Student: The target is kynureninase from Gammaproteobacteria: MEVGVELQASADMTKVRDKSRRLGELFIQLVETHCEGMGFALASPRDAERRGSQVSFTHEHAYPIMQALIARNIIGDFRAPDILRFGFAPLYVRHVDIWDTVQALADIMTTGEWDKPQYKQRSAVT
The starting binder is: RTYLFIFDDDPEAAVVKEGEEVSFKYDPNTDITAKVEGNKAKVKINDEWREFEISSNGVVTVPLQ

Backbone model:
């Protein structure tokens, strides 16, 4: 029965797509619950079919917050003027990685770490 | 407090708040209820309760196979 190998490969891709959706949904859920009242607003569609594999939030202080995350080796993307953007590659990203990212985000906000001068400064001299 | 429950090889996860229960059908033959009581993670798999370790960062790994 040669069909069995193709069926297994198709099932594996379905699992990968399902996990990608769940990772994005988990990230949204955790930011909205663990960072509630801290000024984050969802900038991506809630419908995973319309959102793709990236999730964006707005924040008044998006740039220094992203710099603080990057300093902790949590790699996201800043888009001016106020967007934090996060991508989730399901082959490498685990649910615990999402969990740890949001806990770090919450810690950055509650300790005021984002407000440190090094995260807000850009070199004016080249 | 909230906790992350990870089922099997990381295809599924659930967020569980202390003092609440989360219930769902994992597959057609498996019903899951998860909660945290007294600093212990408790998972009812069909009609059987099992206890699981909570990591220092609030993560619970639940193998179902």
């Amino acid at each position: 029965m040669e069909v069995g190998v193709e069926l297994q490969a198709s099932a594996d891709m379905t699992k990968v797509r399902d996990k990608s959706r769940r990772l994005g949904e988990l990230f949204i859920q955790l930011v909205e619950t663990h960072c509630e009242g801290m000024g984050f607003a969802l900038a991506s569609p809630r419908d995973a079919e319309r959102r793709g594999s990236q999730v964006s939030f707005t924040h008044e202080h998006a740039y220094p917050i992203m710099q603080a995350l990057i300093a902790r080796n949590i790699i996201g993307d800043f888009r001016a003027p106020d967007i934090l953007r996060f991508g989730f590659a399901p082959l490498y990203v685990r649910h615990v990685d999402i969990w740890d990212t949001v806990q770090a985000l919450a810690d950055i906000m509650t300790t005021g770490e984002w407000d440190k001068p090094q995260y807000k400064q850009r070199s004016a001299v080249t | 407090r909230t906790y992350l429950f990870i089922f099997d090889d990381d295809p599924e996860a659930a967020v569980v708040k202390e003092g609440e229960e989360v219930s769902f059908k994992y597959d057609p033959n498996t019903d899951i209820t998860a909660k945290v009581e007294g600093n212990k993670a408790k998972v009812k798999i069909n009609d059987e309760w099992r206890e699981f370790e909570i990591s220092s960062n609030g993560v619970v790994t639940v193998p179902l196979q």

Tutor: All structures and outcomes here are computed rather than measured, with changes in binding reflecting how a structure prediction model rates each variant's interface.

Student: What does Y3F/V15I do to the binder?

Tutor: It is predicted to be harmful. Position 3, in the first strand, only grazes the target's Trp99 with either ring. In the second strand, Val15 rests against the target's Gln29, whereas the larger Ile meets Leu26 and Trp99. The binder's Thr2 gains contact with Trp99 but loses its hydrogen bond to His34, and its Leu4 leaves His95. Those losses may outweigh the gains.

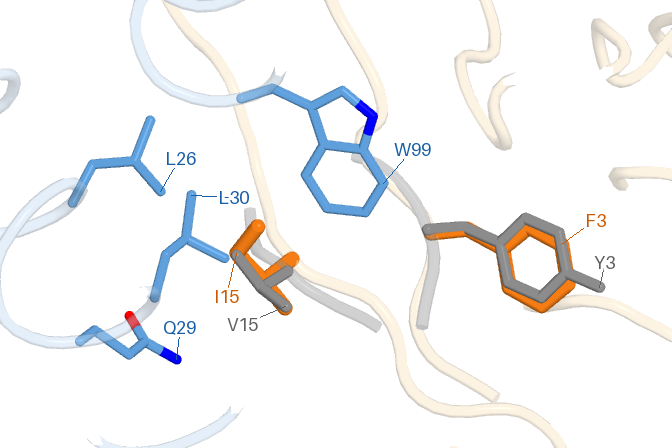
Y3F/V15I near the target's Leu26, Gln29 and Trp99, with old side chains gray, new ones orange and target residues blue. In every panel, a dashed line is a polar contact in that particular model; only those that persist from model to model count as bonds in the text.

Student: And Y3L/L4F?

Tutor: It scores far below the start. The binder's Leu4 normally nestles against the target's Leu26, His95 and Trp99. A rigid Phe ring may not fit there, but the model cannot place this binder reliably, and both substitutions could contribute.

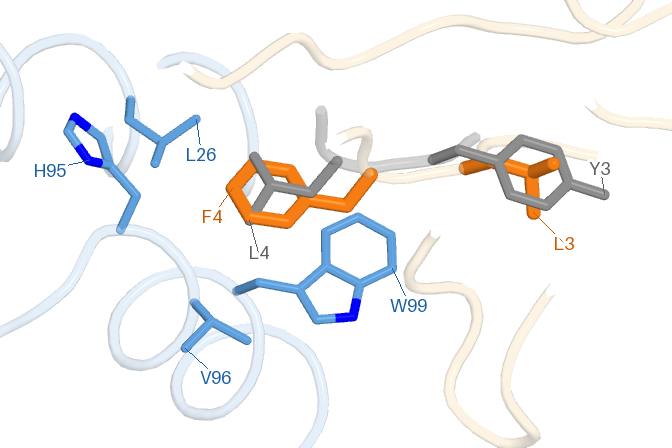
Y3L/L4F beside the target's Leu26, His95, Val96 and Trp99.

Student: What about D10Y/E12K, in the loop between those strands?

Tutor: That is expected to hurt, and the binding position becomes uncertain. The binder's Asp10 forms a salt bridge with the target's Lys19, touches Arg94 and hydrogen-bonds to His95, while its Glu12 pairs with Arg22. Removing both negative charges and adding a positive one probably suits this basic patch poorly.

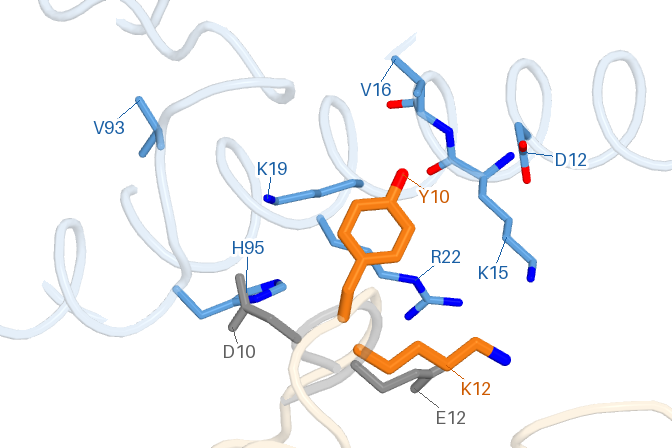
D10Y/E12K near the target's Lys19, Arg22 and His95.

Student: How does Y3F fare alone?

Tutor: It is predicted to be harmless, scoring about level with the start, which remains the working design. Phe skims the target's Trp99 just as Tyr does. The hydroxyl seems dispensable, which points to V15I as the problem in the earlier pair.

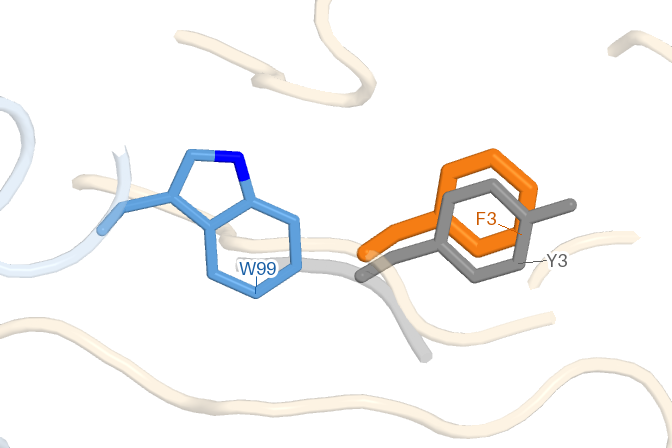
Y3F beside the target's Trp99.

Student: What happens with T2N?

Tutor: It is superior by the score and becomes the working design. Asn keeps the hydrogen bond to the target's His34 and also lies against Trp99. Its amide reaches farther than Thr's hydroxyl, which may let it serve both neighbors.

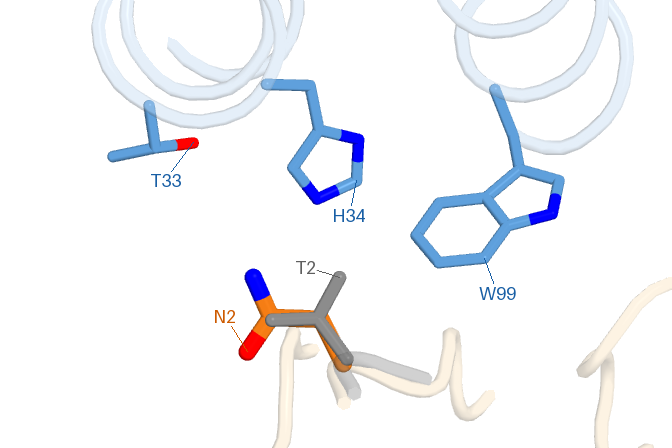
T2N near the target's Thr33, His34 and Trp99.

Student: What about L4S/P11Y/T30I?

Tutor: That is predicted to be very damaging, with no dependable placement. Small, polar Ser would give up much of Leu4's nonpolar contact. Tyr replaces the loop's Pro11, whose backbone hydrogen-bonds to the target's Arg22, while the binder's Thr30, in the fourth strand, has no lasting target contact. Losing Leu4 is a plausible cause, but it isn't isolated.

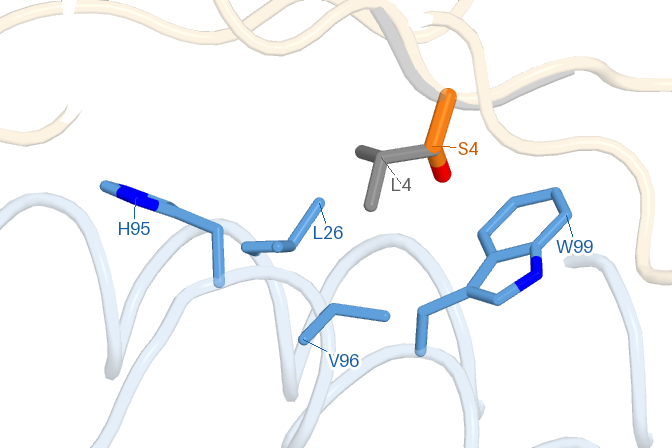
L4S, laid onto the earlier design's pose, near the target's Leu26, His95 and Trp99.

Student: And N2L/V59R?

Tutor: It scores far below the working design, despite new contacts. Leu2 touches the target's Thr33, His34 and Trp99, but its side chain cannot hydrogen-bond. In the seventh strand, Arg59 keeps Val59's contact with Trp99, adds Val96 and forms a salt bridge with Asp100. Meanwhile, the binder's Asp10 gains a hydrogen bond to Val96's backbone but loses its Lys19 salt bridge. The established polar links may be worth more than their replacements.

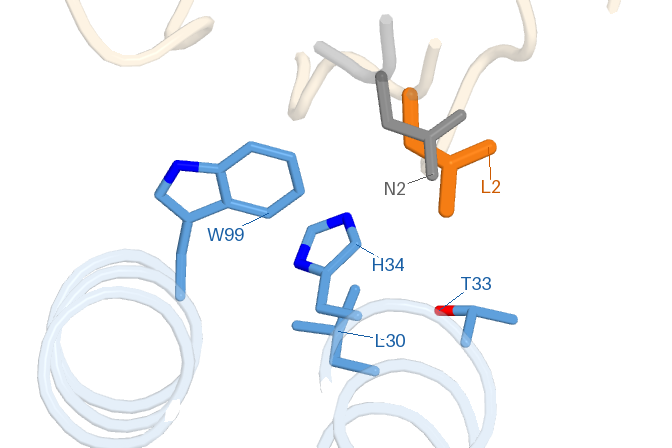
N2L near the target's Thr33, His34 and Trp99.

Student: How about L4M/P11L/N57D?

Tutor: It is expected to hurt badly, and the binder's placement is unresolved. The loop residue Asn57 hydrogen-bonds to the target's Asp100 and, through its backbone, to Trp99. Asp there could repel Asp100, although the flexible Met4 or the loss of Pro11 might also matter.

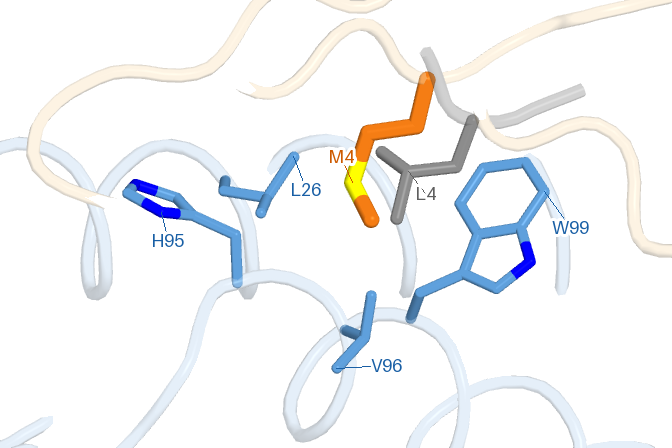
L4M beside the target's Leu26, His95 and Trp99.

Student: What does N2T/N57L/V59W give?

Tutor: A design far inferior by the score, again without a trustworthy arrangement. It undoes the favorable Asn2, removes Asn57's polar amide and puts a bulky ring where Val59 meets the target's Trp99. Lost hydrogen bonding and crowding are both possible explanations.

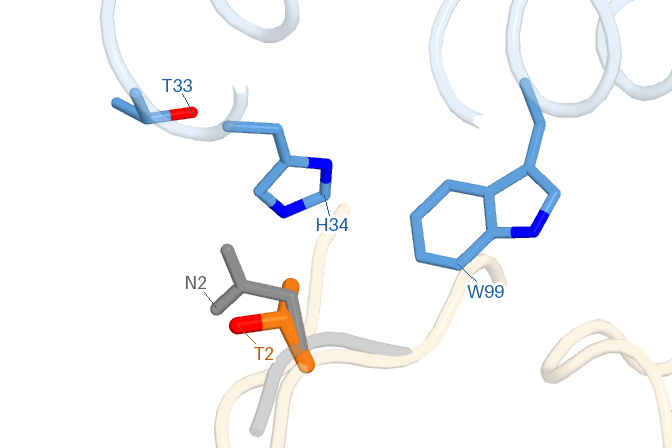
N2T near the target's His34 and Trp99.

Student: And P11S/A13S?

Tutor: That is predicted to be highly advantageous, and it becomes the working design. Ser11 keeps the backbone hydrogen bond to the target's Arg22, and Ser13, in the second strand, touches His95 as Ala did. The binder's Ile6 gains contact with His95, while its Asn2 leaves Trp99. These small shifts hardly explain so large a gain; perhaps the loop settles better without proline's constraint.

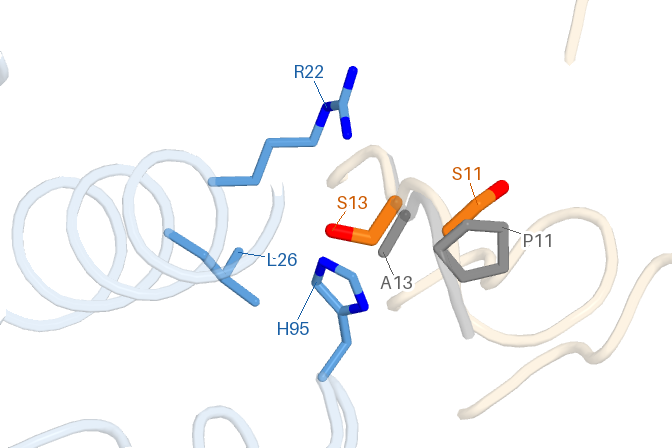
P11S/A13S near the target's Arg22, Leu26 and His95.

Student: What about N2D/V15A/V59I?

Tutor: It is predicted to be very harmful. Asp2 still hydrogen-bonds to the target's His34 and lies against both it and Trp99, and Ile59 reaches Val96 as well as Trp99. However, Ala15 scarcely reaches Gln29 and Leu30, which Val covers in the working design. That gap is a likely cost, though the new charge or larger Ile could contribute.

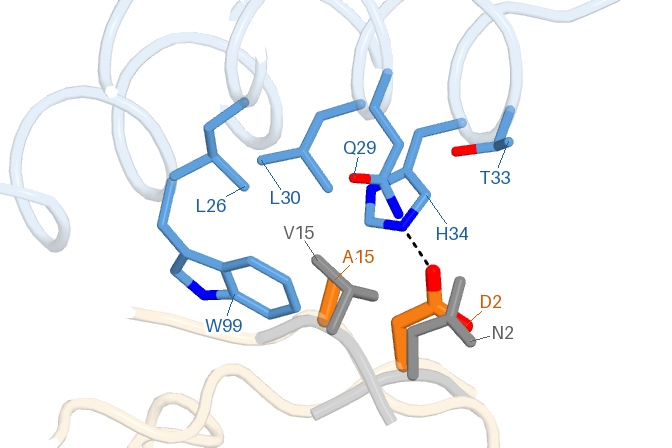
N2D and V15A near the target's Gln29, Leu30, His34 and Trp99.

Student: How does E12Q/N29D/V62I do?

Tutor: It scores above the working design and takes its place. Glu12 by now only rests against the target's Arg22, without its original salt bridge. Gln keeps that contact and adds a hydrogen bond, while Ser11's backbone bond to Arg22 disappears. Binder positions 29, in a loop, and 62, in the seventh strand, make no consistent target contact before or after. Gln12 is the natural suspect, but indirect effects from the others remain possible.

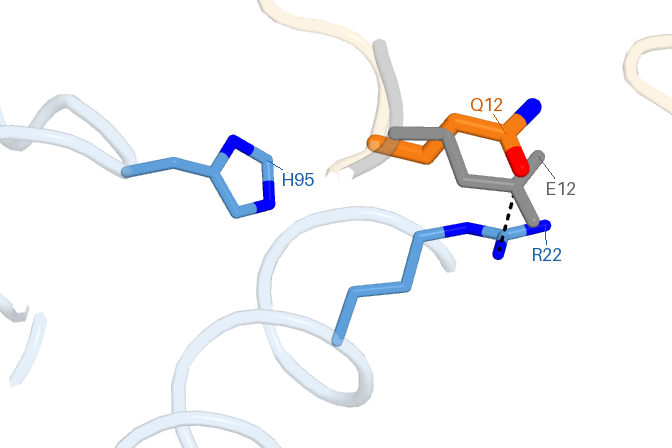
E12Q beside the target's Arg22 and His95.

Student: Then Q12L?

Tutor: It is expected to hurt, so Gln stays. Leu still touches the target's Arg22 but cannot accept its hydrogen bond, suggesting that the polar tip matters.

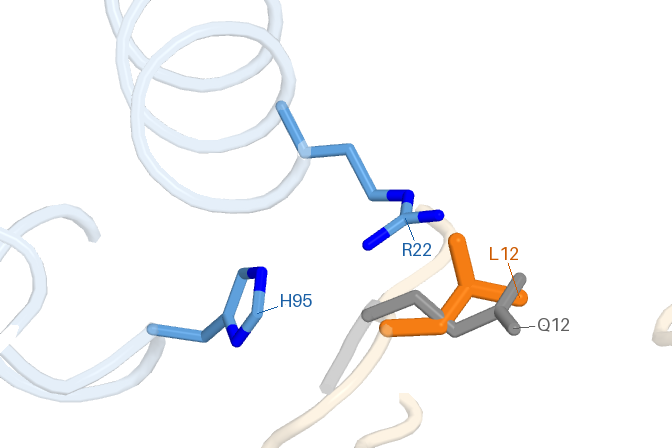
Q12L beside the target's Arg22 and His95.

Student: What about S13A?

Tutor: It is predicted to be tolerated, with essentially no change, and the working design keeps Ser. Either small residue sits against the target's His95. This suggests that P11S supplied most of the earlier gain, though the surrounding sequence has since changed.

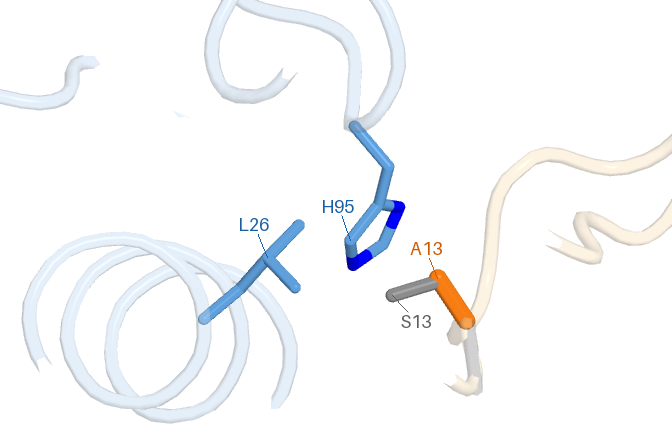
S13A near the target's Leu26 and His95.

Student: And Y3P?

Tutor: It is inferior by the score. Pro also only brushes the target's Trp99, but the binder's Asn2 loses its hydrogen bond to His34, even as its Asn57 gains one to Gln103. Proline lacks a backbone NH and may distort the strand, displacing its neighbor.

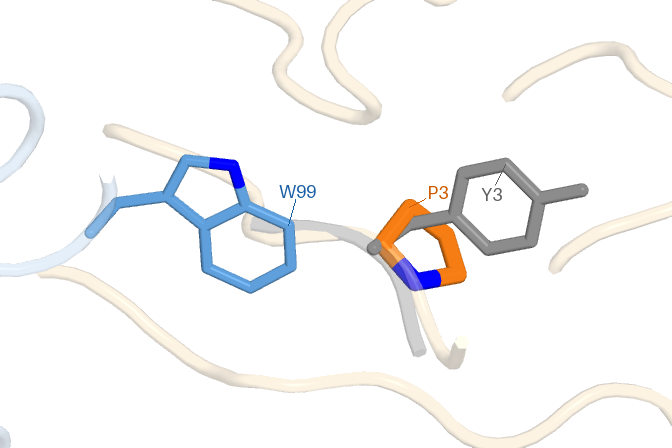
Y3P beside the target's Trp99.

Student: What does N2I do?

Tutor: It is predicted to be harmful. Ile lies against the target's His34 and Trp99 but gives up the hydrogen bond. As with Leu here, nonpolar contact seems a poor replacement.

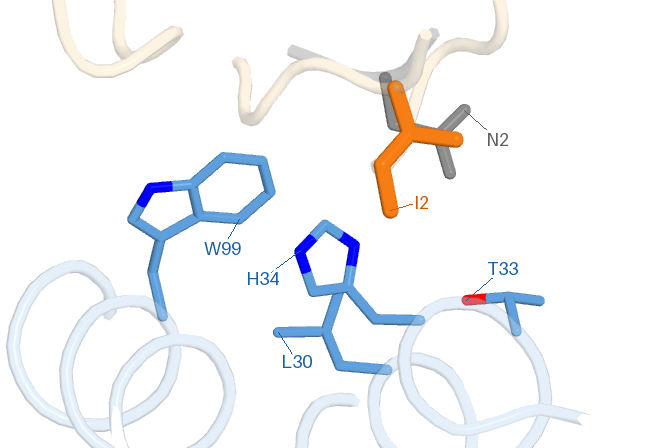
N2I near the target's Thr33, His34 and Trp99.

Student: Which design is best overall?

Tutor: The one carrying T2N/P11S/E12Q/A13S/N29D/V62I, which scores far above the start and has a confidently predicted interface: RNYLFIFDDDSQSAVVKEGEEVSFKYDPDTDITAKVEGNKAKVKINDEWREFEISSNGVVTIPLQ

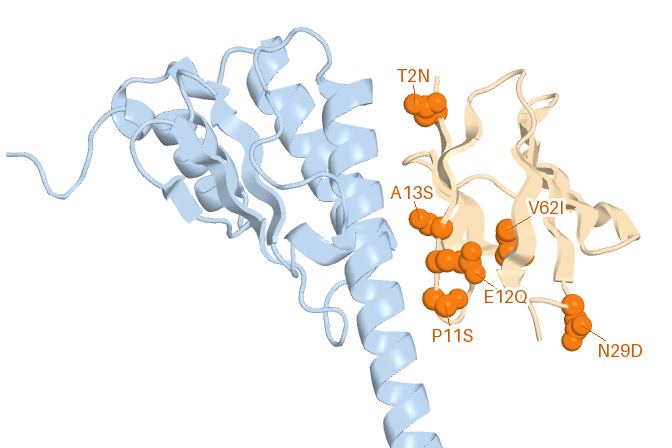
The whole final complex, with the target pale blue, the binder pale orange and side chains that differ from the start as orange spheres.

Student: So what does this target want from a binder?

Tutor: The predictions favor moderately sized nonpolar residues against its helices: Leu4 against Leu26 and Trp99, Val15 against Gln29, and Val59 against Val96 and Trp99. Designs changing these all score lower, although each also carries other substitutions.

Around them, the predictions favor polar partners: Asn2 for the target's His34, Asp10 for Lys19 and His95, Gln12 for Arg22, and Asn57 for Asp100. Ser appears preferable to Pro at binder position 11, either Ser or Ala suits 13, and Tyr or Phe suits 3.

They argue against nonpolar residues at binder positions 2 and 12, proline at 3, and probably against removing the loop's negative charge or placing an acid opposite Asp100. Extra contacts tend not to pay when they cost an established hydrogen bond or salt bridge.